Mutations in a nanobody designed against an Lsm14-like protein

The target is the Lsm14-like N-terminal domain-containing protein from Rotaria.

Target sequence, possibly a single domain: MSFENFVNWTVSIDCGSTIGNYQGQIKSVDGINQRLTLKNAFHNGILIDQDGSNNVTIKAKDIIDLNLLSQPGSLFQLPKTIHKKIIS

Starting nanobody, numbered sequentially along the chain: QVQLVESGGGLVQSGDSLRLSCTASGRTYSILAMGWYRQAPGKRRELVADIFNNGIINYADSVKGRFTISRDNTKDTVYLQMNSLKPEDTAVYYCNAYIIRTLLEYWGKGTQVTVSS

The two are predicted to dock like this:
């Protein structure tokens, strides 16, 4: 089980003073390799552009804190169990 | 390594109160969310309450107004105050946490709550 319940949430990720802050929507979470990928991502307020991609993959060990800012659509943050209960 | 340790379960009578606690031990990094789920015999596990680092709290409809979730100032301990207990609240109560540094969800072993009429 992983953070998959939070895919598409808009988040702010604090990675400390050296790396800085990321903001974007969670695209995927890889709990096995402990990596999180953001889409539509900003780094220190600047949109990331890597070959036309606005994605960034962040190592979990570099994350100091993660703040949920908003969910697209009508649902708030849901644990994995609530995710299973979302039925049409 | 992270472990969730629940305490406070027991046998009580209808109308009584009970307070559960859960402490995340091991790596004491930031926690995205902690919560309580319960499972009664023959039923599936259901959310009781959860609390997120952004301040959002959710309750199951069946416990609203009777149960209160709260966090210690240290953010590693979550509490569930259960008032006006009913026999239908009888279940194993599980603590749950989303740990940011590992990007994993963790579960406690559960604590039995039994409410007799």
């Amino acid at each position: 089980m992983s953070f998959e319940n939070f895919v598409n949430w808009t988040v702010s990720i604090d990675c400390g003073s050296t790396i800085g802050n990321y903001q974007g929507q969670i695209k995927s979470v890889d709990g096995i390799n402990q990596r999180l990928t953001l889409k539509n991502a900003f780094h220190n307020g600047i949109l990331i552009d890597q070959d036309g991609s606005n994605n960034v993959t962040i190592k979990a060990k570099d994350i100091i804190d993660l703040n949920l800012l908003s969910q697209p659509g009508s649902l708030f943050q849901l644990p994995k169990t609530i995710h299973k209960k979302i039925i049409s | 390594q992270v472990q969730l340790v629940e305490s406070g379960g027991g046998l009580v009578q209808s109308g009584d109160s009970l307070r559960l606690s859960c402490t995340a031990s091991g790596r004491t990094y930031s926690i995205l969310a902690m919560g309580w789920y319960r499972q009664a015999p023959g039923k599936r596990r259901e959310l009781v309450a959860d609390i997120f680092n952004n301040g959002i709290i959710n309750y199951a409809d069946s416990v609203k107004g009777r149960f209160t979730i709260s966090r210690d100032n240290t953010k590693d301990t979550v509490y569930l105050q259960m008032n006006s207990l009913k026999p239908e609240d009888t279940a194993v109560y599980y603590c749950n946490a989303y740990i940011i540094r590992t990007l994993l969800e963790y579960w406690g072993k559960g604590t039995q709550v039994t409410v007799s009429s």

All structures and binding effects described here are computed predictions, not experimental findings.

Round 1. The binder receives phenylalanine in place of Ile100, a CDR3 residue resting on target Ile63, Asp65 and Leu66. The variant's predicted affinity, set against the starting design, comes out behind. No reliable binding arrangement emerges, so it is only an inference that the ring fits this site poorly. The starting design remains the current lead.

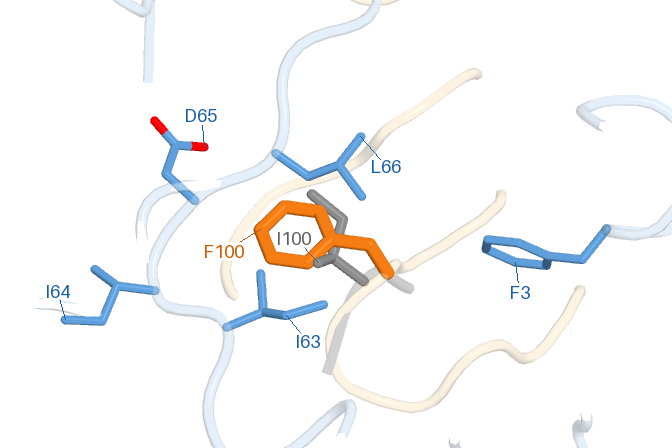
Phenylalanine (orange) in place of Ile100 (gray), with target Phe3 and Ile63 to Leu66 in blue. These views use one predicted model apiece and draw its polar contacts as dashes; a bond that most other predictions lack is treated as absent in the text.

Round 2. CDR3 takes phenylalanine in place of Arg101 and asparagine in place of Leu103. The arginine hydrogen-bonds to the backbone of target Lys61, and the leucine nestles among target Phe3, Val29, Gln34, Arg35, Leu36 and Ala60. Against the current lead, the pair is predicted to make a poorer binder. The nanobody shifts, Phe101 occupies most of the leucine's site, and Asn103 only grazes target Phe3. This patch seems to prefer a hydrophobic occupant, supplied here at the cost of contacts with target Ile63 to Asp65.

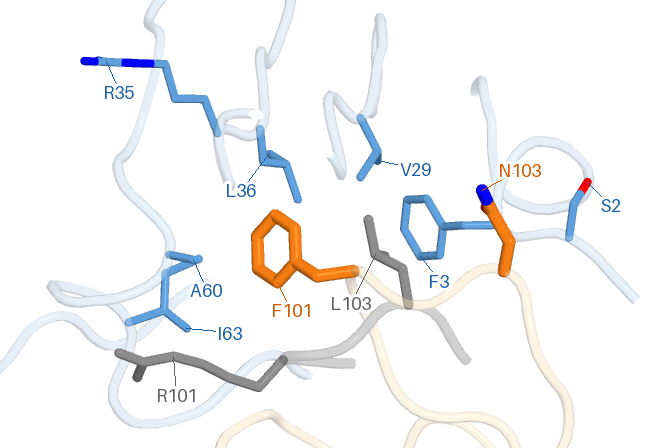
Phenylalanine in place of Arg101 and asparagine in place of Leu103 near target Phe3, Val29 and Leu36, with the old binder overlaid on the new pose.

Round 3. CDR1 takes isoleucine in place of Thr28, which has no lasting contact with the target. The variant shows essentially unchanged binding in the model. Although the binder shifts, isoleucine finds no partner either, which probably explains the indifference.

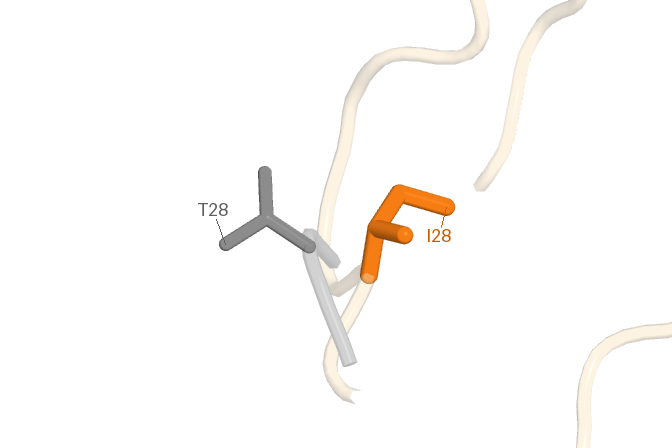
Isoleucine in place of Thr28, with no target residue near enough to draw.

Round 4. The mutation is leucine in place of Tyr98, a CDR3 residue that lies against target Phe3 and Phe6 and hydrogen-bonds to target Asn5. What it produces is tighter predicted binding, and the variant becomes the current lead. Leucine keeps both phenylalanine contacts and adds target Met1 and Ser2, while binder Phe52 also reaches Met1. A closer nonpolar fit around the target's N-terminus appears to outweigh the lost hydrogen bond.

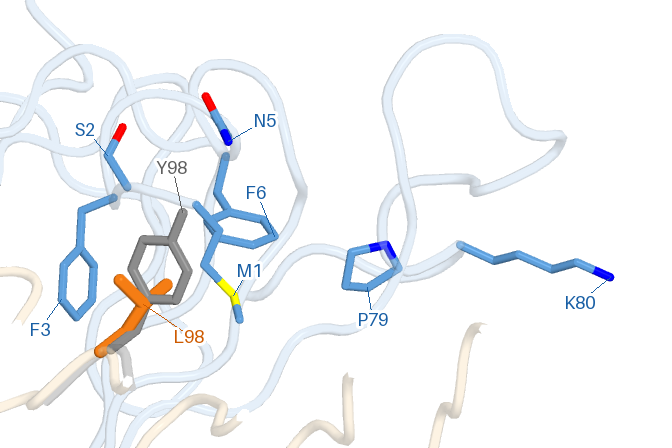
Leucine in place of Tyr98, with target Met1, Ser2, Phe3, Asn5 and Phe6.

Round 5. CDR3 takes glycine in place of Asn96, which brushes target Met1, and arginine in place of Leu98, which covers target Met1, Ser2, Phe3 and Phe6. When both are introduced, the modelled complex is much weaker. Arginine retains only Phe3, and binder Phe52, Leu104 and Glu105 each lose a contact. A charge on this nonpolar surface is a likely cause, though glycine may also loosen the loop.

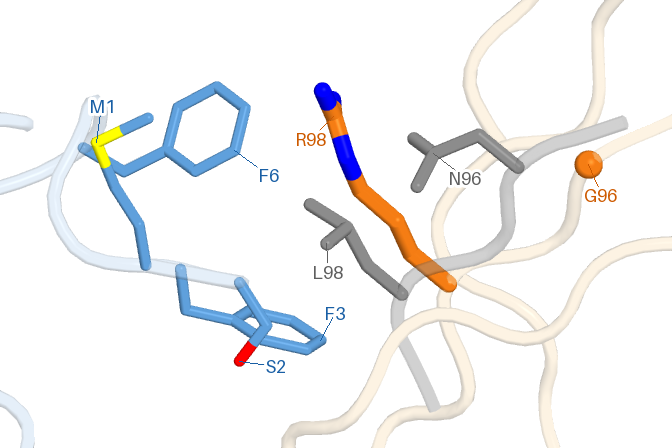
Glycine in place of Asn96 and arginine in place of Leu98, with target Met1, Ser2, Phe3 and Phe6.

Round 6. Glycine goes in place of both Ser30 in CDR1, which hydrogen-bonds to the backbone of target Ile64, and Leu104 in CDR3, which touches target Gly31. Computed affinity, set against the current lead, comes out about even. Both contacts disappear, as does a hydrogen bond from binder Glu105 to the backbone of target Ser2, and Gly104 merely skims target Phe3. These interactions apparently contribute little.

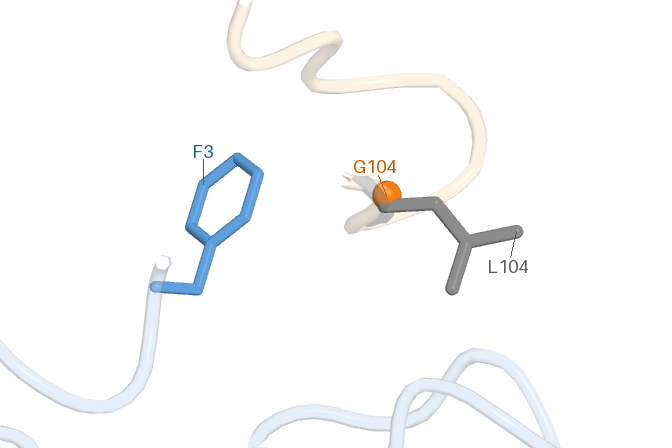
Glycine in place of Leu104 near target Phe3, with the old binder overlaid on the new pose.

Round 7. CDR1 takes glycine in place of Leu32, which sits among target Phe3, Phe6, Leu66 and Leu68. The mutation is predicted to leave a far poorer binder than the current lead. The variant cannot be placed on the target with confidence. Removing the side chain presumably leaves a gap in this hydrophobic cluster and may make the loop too flexible.

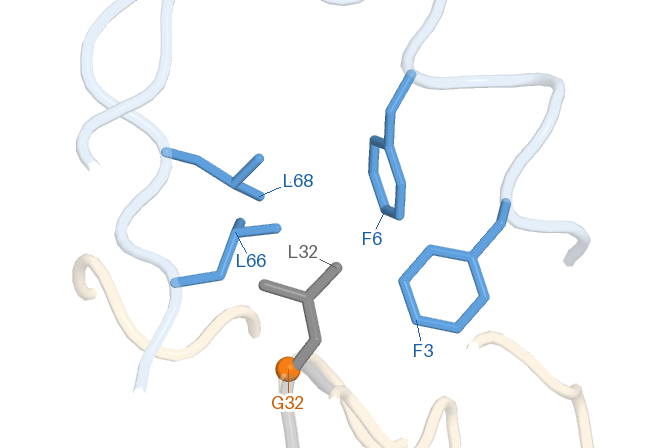
Glycine in place of Leu32, with target Phe3, Phe6, Leu66 and Leu68.

Round 8. The binder receives tyrosine in place of Leu32, within the same hydrophobic cluster. The variant shows reduced predicted binding. Tyrosine contacts target Phe3 and Leu66 and hydrogen-bonds to the latter's backbone, but binder Ser30, Asn53 and Asn54 lose their bonds to the backbone of that strand. Accommodating the hydroxyl may pull the neighboring loops out of position.

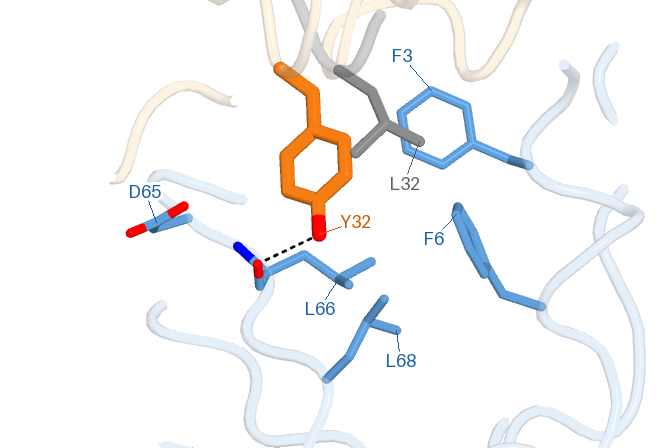
Tyrosine in place of Leu32, with target Phe3, Phe6, Asp65, Leu66 and Leu68.

Round 9. CDR3 takes histidine in place of Ile100, which lies on target Ile63, Asp65 and Leu66. What this produces in the model is much weaker binding. Histidine keeps those partners and adds target Phe3, while binder Asn53 loses its hydrogen bond to Asp65. The contacts hardly explain so large a drop, but together with round 1 the result suggests that an aliphatic side chain suits this site better than a ring, especially a polar one.

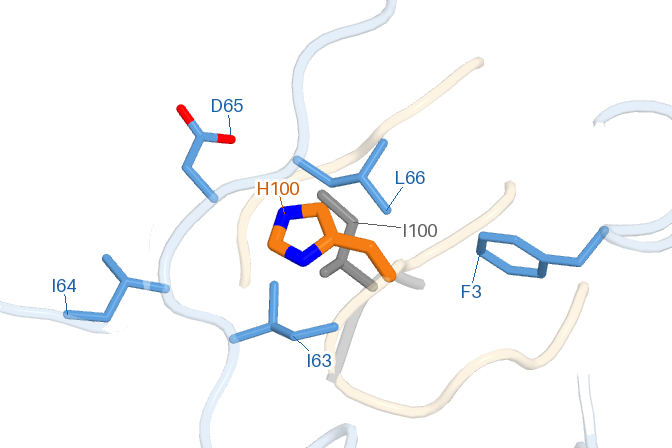
Histidine in place of Ile100, with target Phe3 and Ile63 to Leu66.

Round 10. The mutations are arginine in place of Leu98, which covers the target's N-terminal patch, and glutamate in place of neighboring Ile99, which grazes target Phe3. When they are introduced, the predicted complex is far weaker. The binder shifts, Arg98 meets target Ser2, Phe3 and Phe6 but not Met1, and binder Leu32 leaves Phe3. Glu99 stays peripheral. As in round 5, arginine is the likely cause, although neither round isolates it.

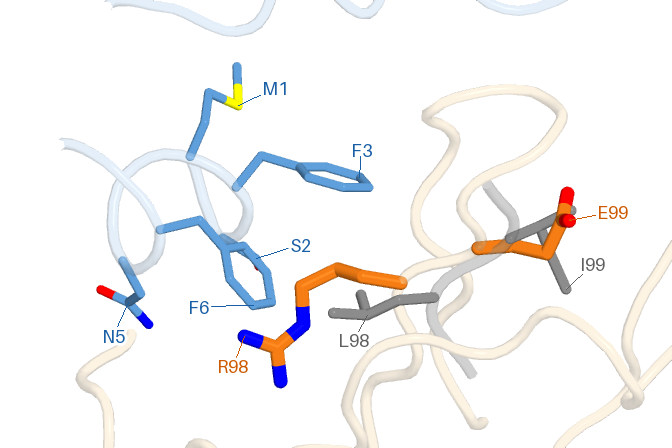
Arginine in place of Leu98 and glutamate in place of Ile99, with target Met1, Ser2, Phe3 and Phe6.

Round 11. CDR3 takes histidine in place of Arg101, the partner of target Lys61, and aspartate in place of Leu103, which fills the patch around target Val29 and Leu36. Predicted affinity falls far behind that of the current lead. No dependable arrangement of the complex is found. Burying a carboxylate in the leucine's site would plausibly be costly, but losing the arginine may also matter.

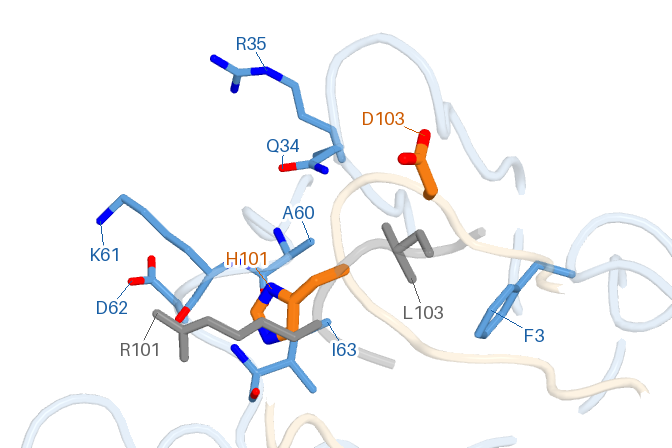
Histidine in place of Arg101 and aspartate in place of Leu103, overlaid on the earlier pose, with target Phe3, Gln34, Ala60 and Lys61.

Round 12. CDR2 takes alanine in place of Asn53, which hydrogen-bonds to target Asp65 and the backbone of target Leu66. The mutation is predicted to leave the binder about as good as the current lead. Alanine makes no lasting contact, but binder Phe52 and Ile56 now reach target Trp9. The new packing may offset the lost hydrogen bonds.

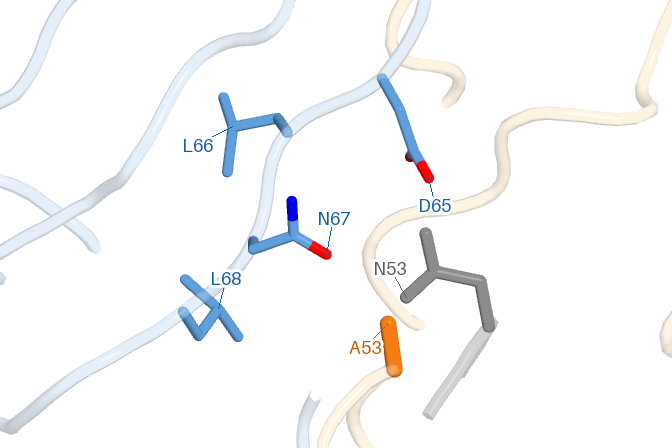
Alanine in place of Asn53, with target Asp65 to Leu68.

Round 13. The binder receives valine in place of Ile99, a CDR3 residue in glancing contact with target Phe3. The variant shows much the same modelled binding. Valine touches Phe3 just as lightly, so the missing carbon probably does little at the interface.

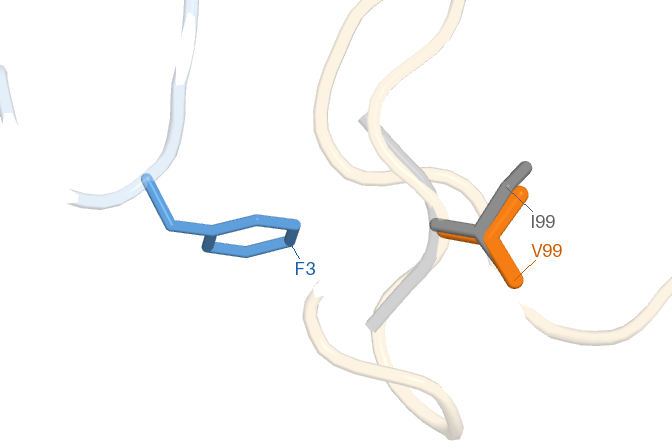
Valine in place of Ile99, with target Phe3.

Round 14. CDR2 takes methionine in place of Ile56, which does not consistently reach the target. What this produces is tighter computed binding, and the variant, which also carries Leu98, becomes the current lead. Met56 lies against target Trp9. The longer, flexible side chain probably spans a gap that isoleucine does not, and its sulfur is well suited to an aromatic partner.

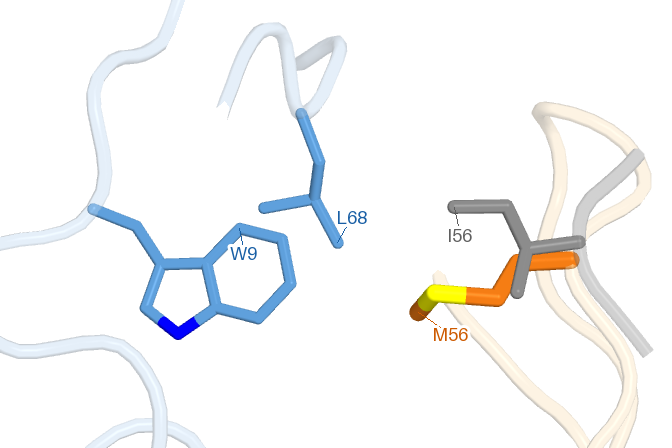
Methionine in place of Ile56, with target Trp9 and Leu68.

Round 15. The binder receives isoleucine in place of Leu32, now touching target Phe3, Phe6 and Leu68, and serine in place of Thr102, a CDR3 residue skimming target Gly31, Gln34 and Ala60. With both introduced, the predicted complex is much weaker. Ile32 trades Leu68 for target Leu66, Ser102 forms a backbone hydrogen bond with Gln34, and hydrogen bonds along target Ile64 to Leu68 rearrange. Isoleucine's branch next to the backbone may distort CDR1, but the two mutations' effects cannot be separated.

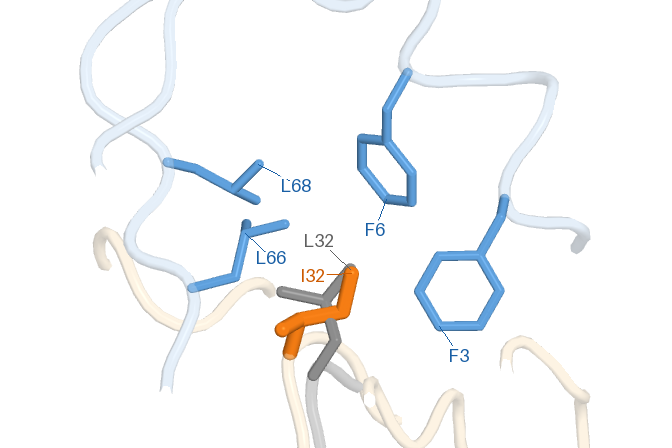
Isoleucine in place of Leu32, with target Phe3, Phe6, Leu66 and Leu68.

Round 16. CDR2 takes tyrosine in place of Asp50, which touches target Met1. Predicted affinity comes out roughly level with the current lead. Tyrosine also contacts Met1, while binder Ala33 ceases to, so the ring may simply replace existing packing.

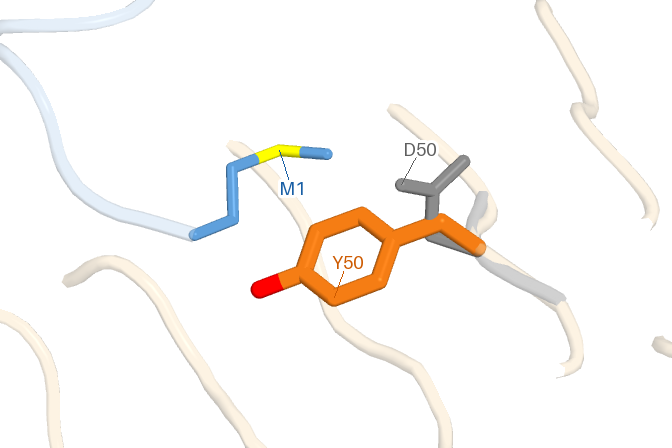
Tyrosine in place of Asp50 near target Met1, with the old binder overlaid on the new pose.

Round 17. CDR1 takes phenylalanine in place of Leu32, which contacts target Phe3, Phe6 and Leu68. Against the current lead, binding is predicted to be essentially unchanged. The ring keeps these partners and adds target Leu66. The site seems to have room for it, which points to the hydroxyl as tyrosine's liability in round 8. Leucine is retained.

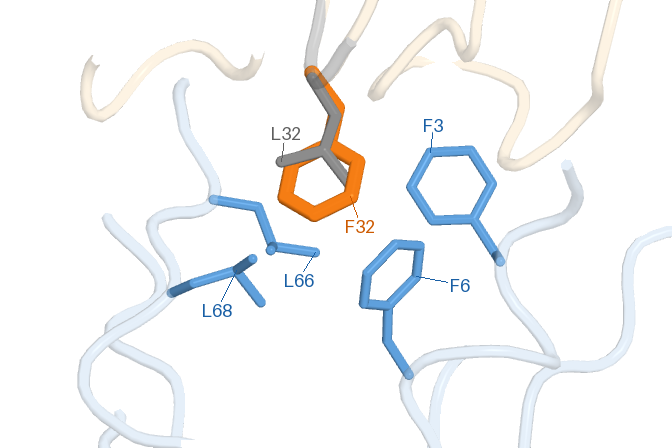
Phenylalanine in place of Leu32, with target Phe3, Phe6, Leu66 and Leu68.

Round 18. The binder receives asparagine in place of Ser30, which hydrogen-bonds to the backbone of target Ile64, and arginine in place of Asn58, a CDR2 residue without a steady partner. The variant shows improved predicted binding and becomes the current lead. Asn30 keeps the bond and adds contact with target Asp65, while Arg58 brushes target Met1 and Phe6. Binder Tyr37 and Glu105 gain contact with Met1, although binder Leu32 loses target Phe6 and Leu68. Better coverage of Asp65 and Met1 may explain the gain, which cannot be assigned to either mutation alone.

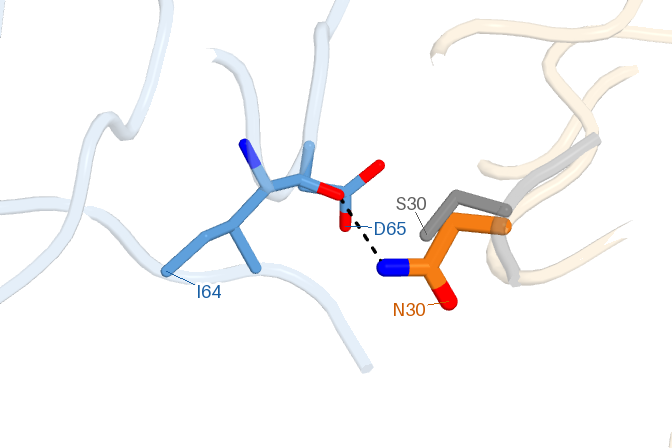
Asparagine in place of Ser30, with target Ile64 and Asp65.

Round 19. The current lead takes phenylalanine in place of Leu32, which here contacts target Phe3 and Leu66. What results is essentially unaltered predicted binding, and leucine stays. The ring restores contact with target Phe6 and Leu68, again suggesting that wider coverage of this cluster brings no net benefit.

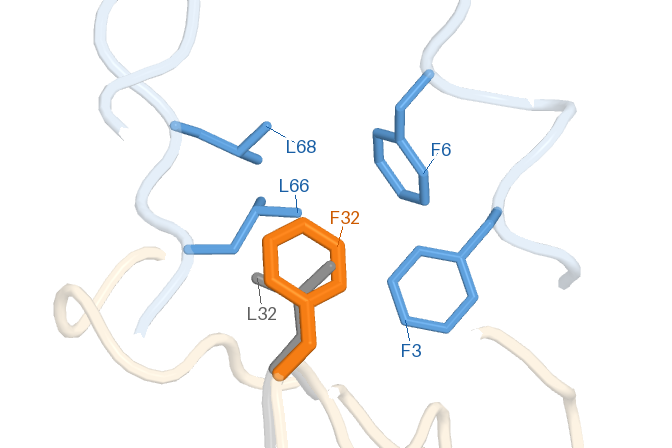
Phenylalanine in place of Leu32, beside target Phe3, Phe6, Leu66 and Leu68.

The best design is that of round 18, with asparagine in place of Ser30, methionine in place of Ile56, arginine in place of Asn58 and leucine in place of Tyr98. Its interface is modelled with confidence, and it is predicted to bind far better than the starting nanobody.

Final sequence: QVQLVESGGGLVQSGDSLRLSCTASGRTYNILAMGWYRQAPGKRRELVADIFNNGMIRYADSVKGRFTISRDNTKDTVYLQMNSLKPEDTAVYYCNALIIRTLLEYWGKGTQVTVSS

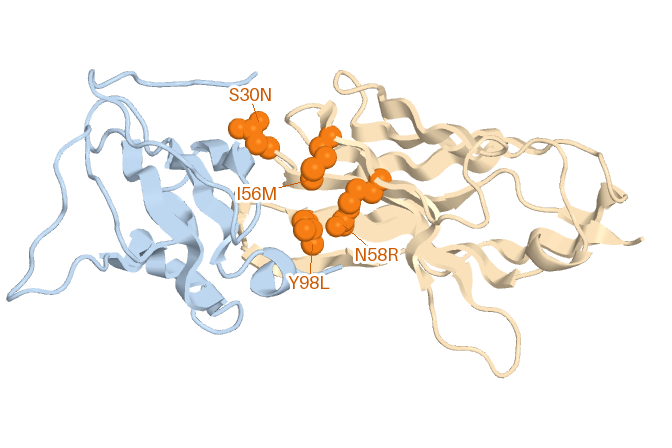
The final complex, with the target pale blue, the binder pale orange and the side chains that differ from the start as orange spheres.

The predictions favor a binder that covers the target's nonpolar surfaces with hydrophobic side chains of the right shape. Binder position 98 does well with leucine against target Met1, Phe3 and Phe6, and position 32 accepts leucine or phenylalanine between target Phe3 and Leu66. Position 100 prefers isoleucine over the rings tried, and methionine at 56 extends the interface to target Trp9. Binder Leu103, in the patch around target Val29 and Leu36, is best kept together with Arg101. Asn30 and Arg58 are favored as a pair, whereas the hydrogen bonds of binder Ser30 or Asn53 can be lost at little predicted cost.

The predictions disfavor glycine or tyrosine at binder position 32 and phenylalanine or histidine at 100. On the less direct evidence of paired mutations, they also disfavor isoleucine at 32, arginine at 98, and asparagine or aspartate at 103. Across these central positions, shape and nonpolar character appear to matter more than simply adding contacts.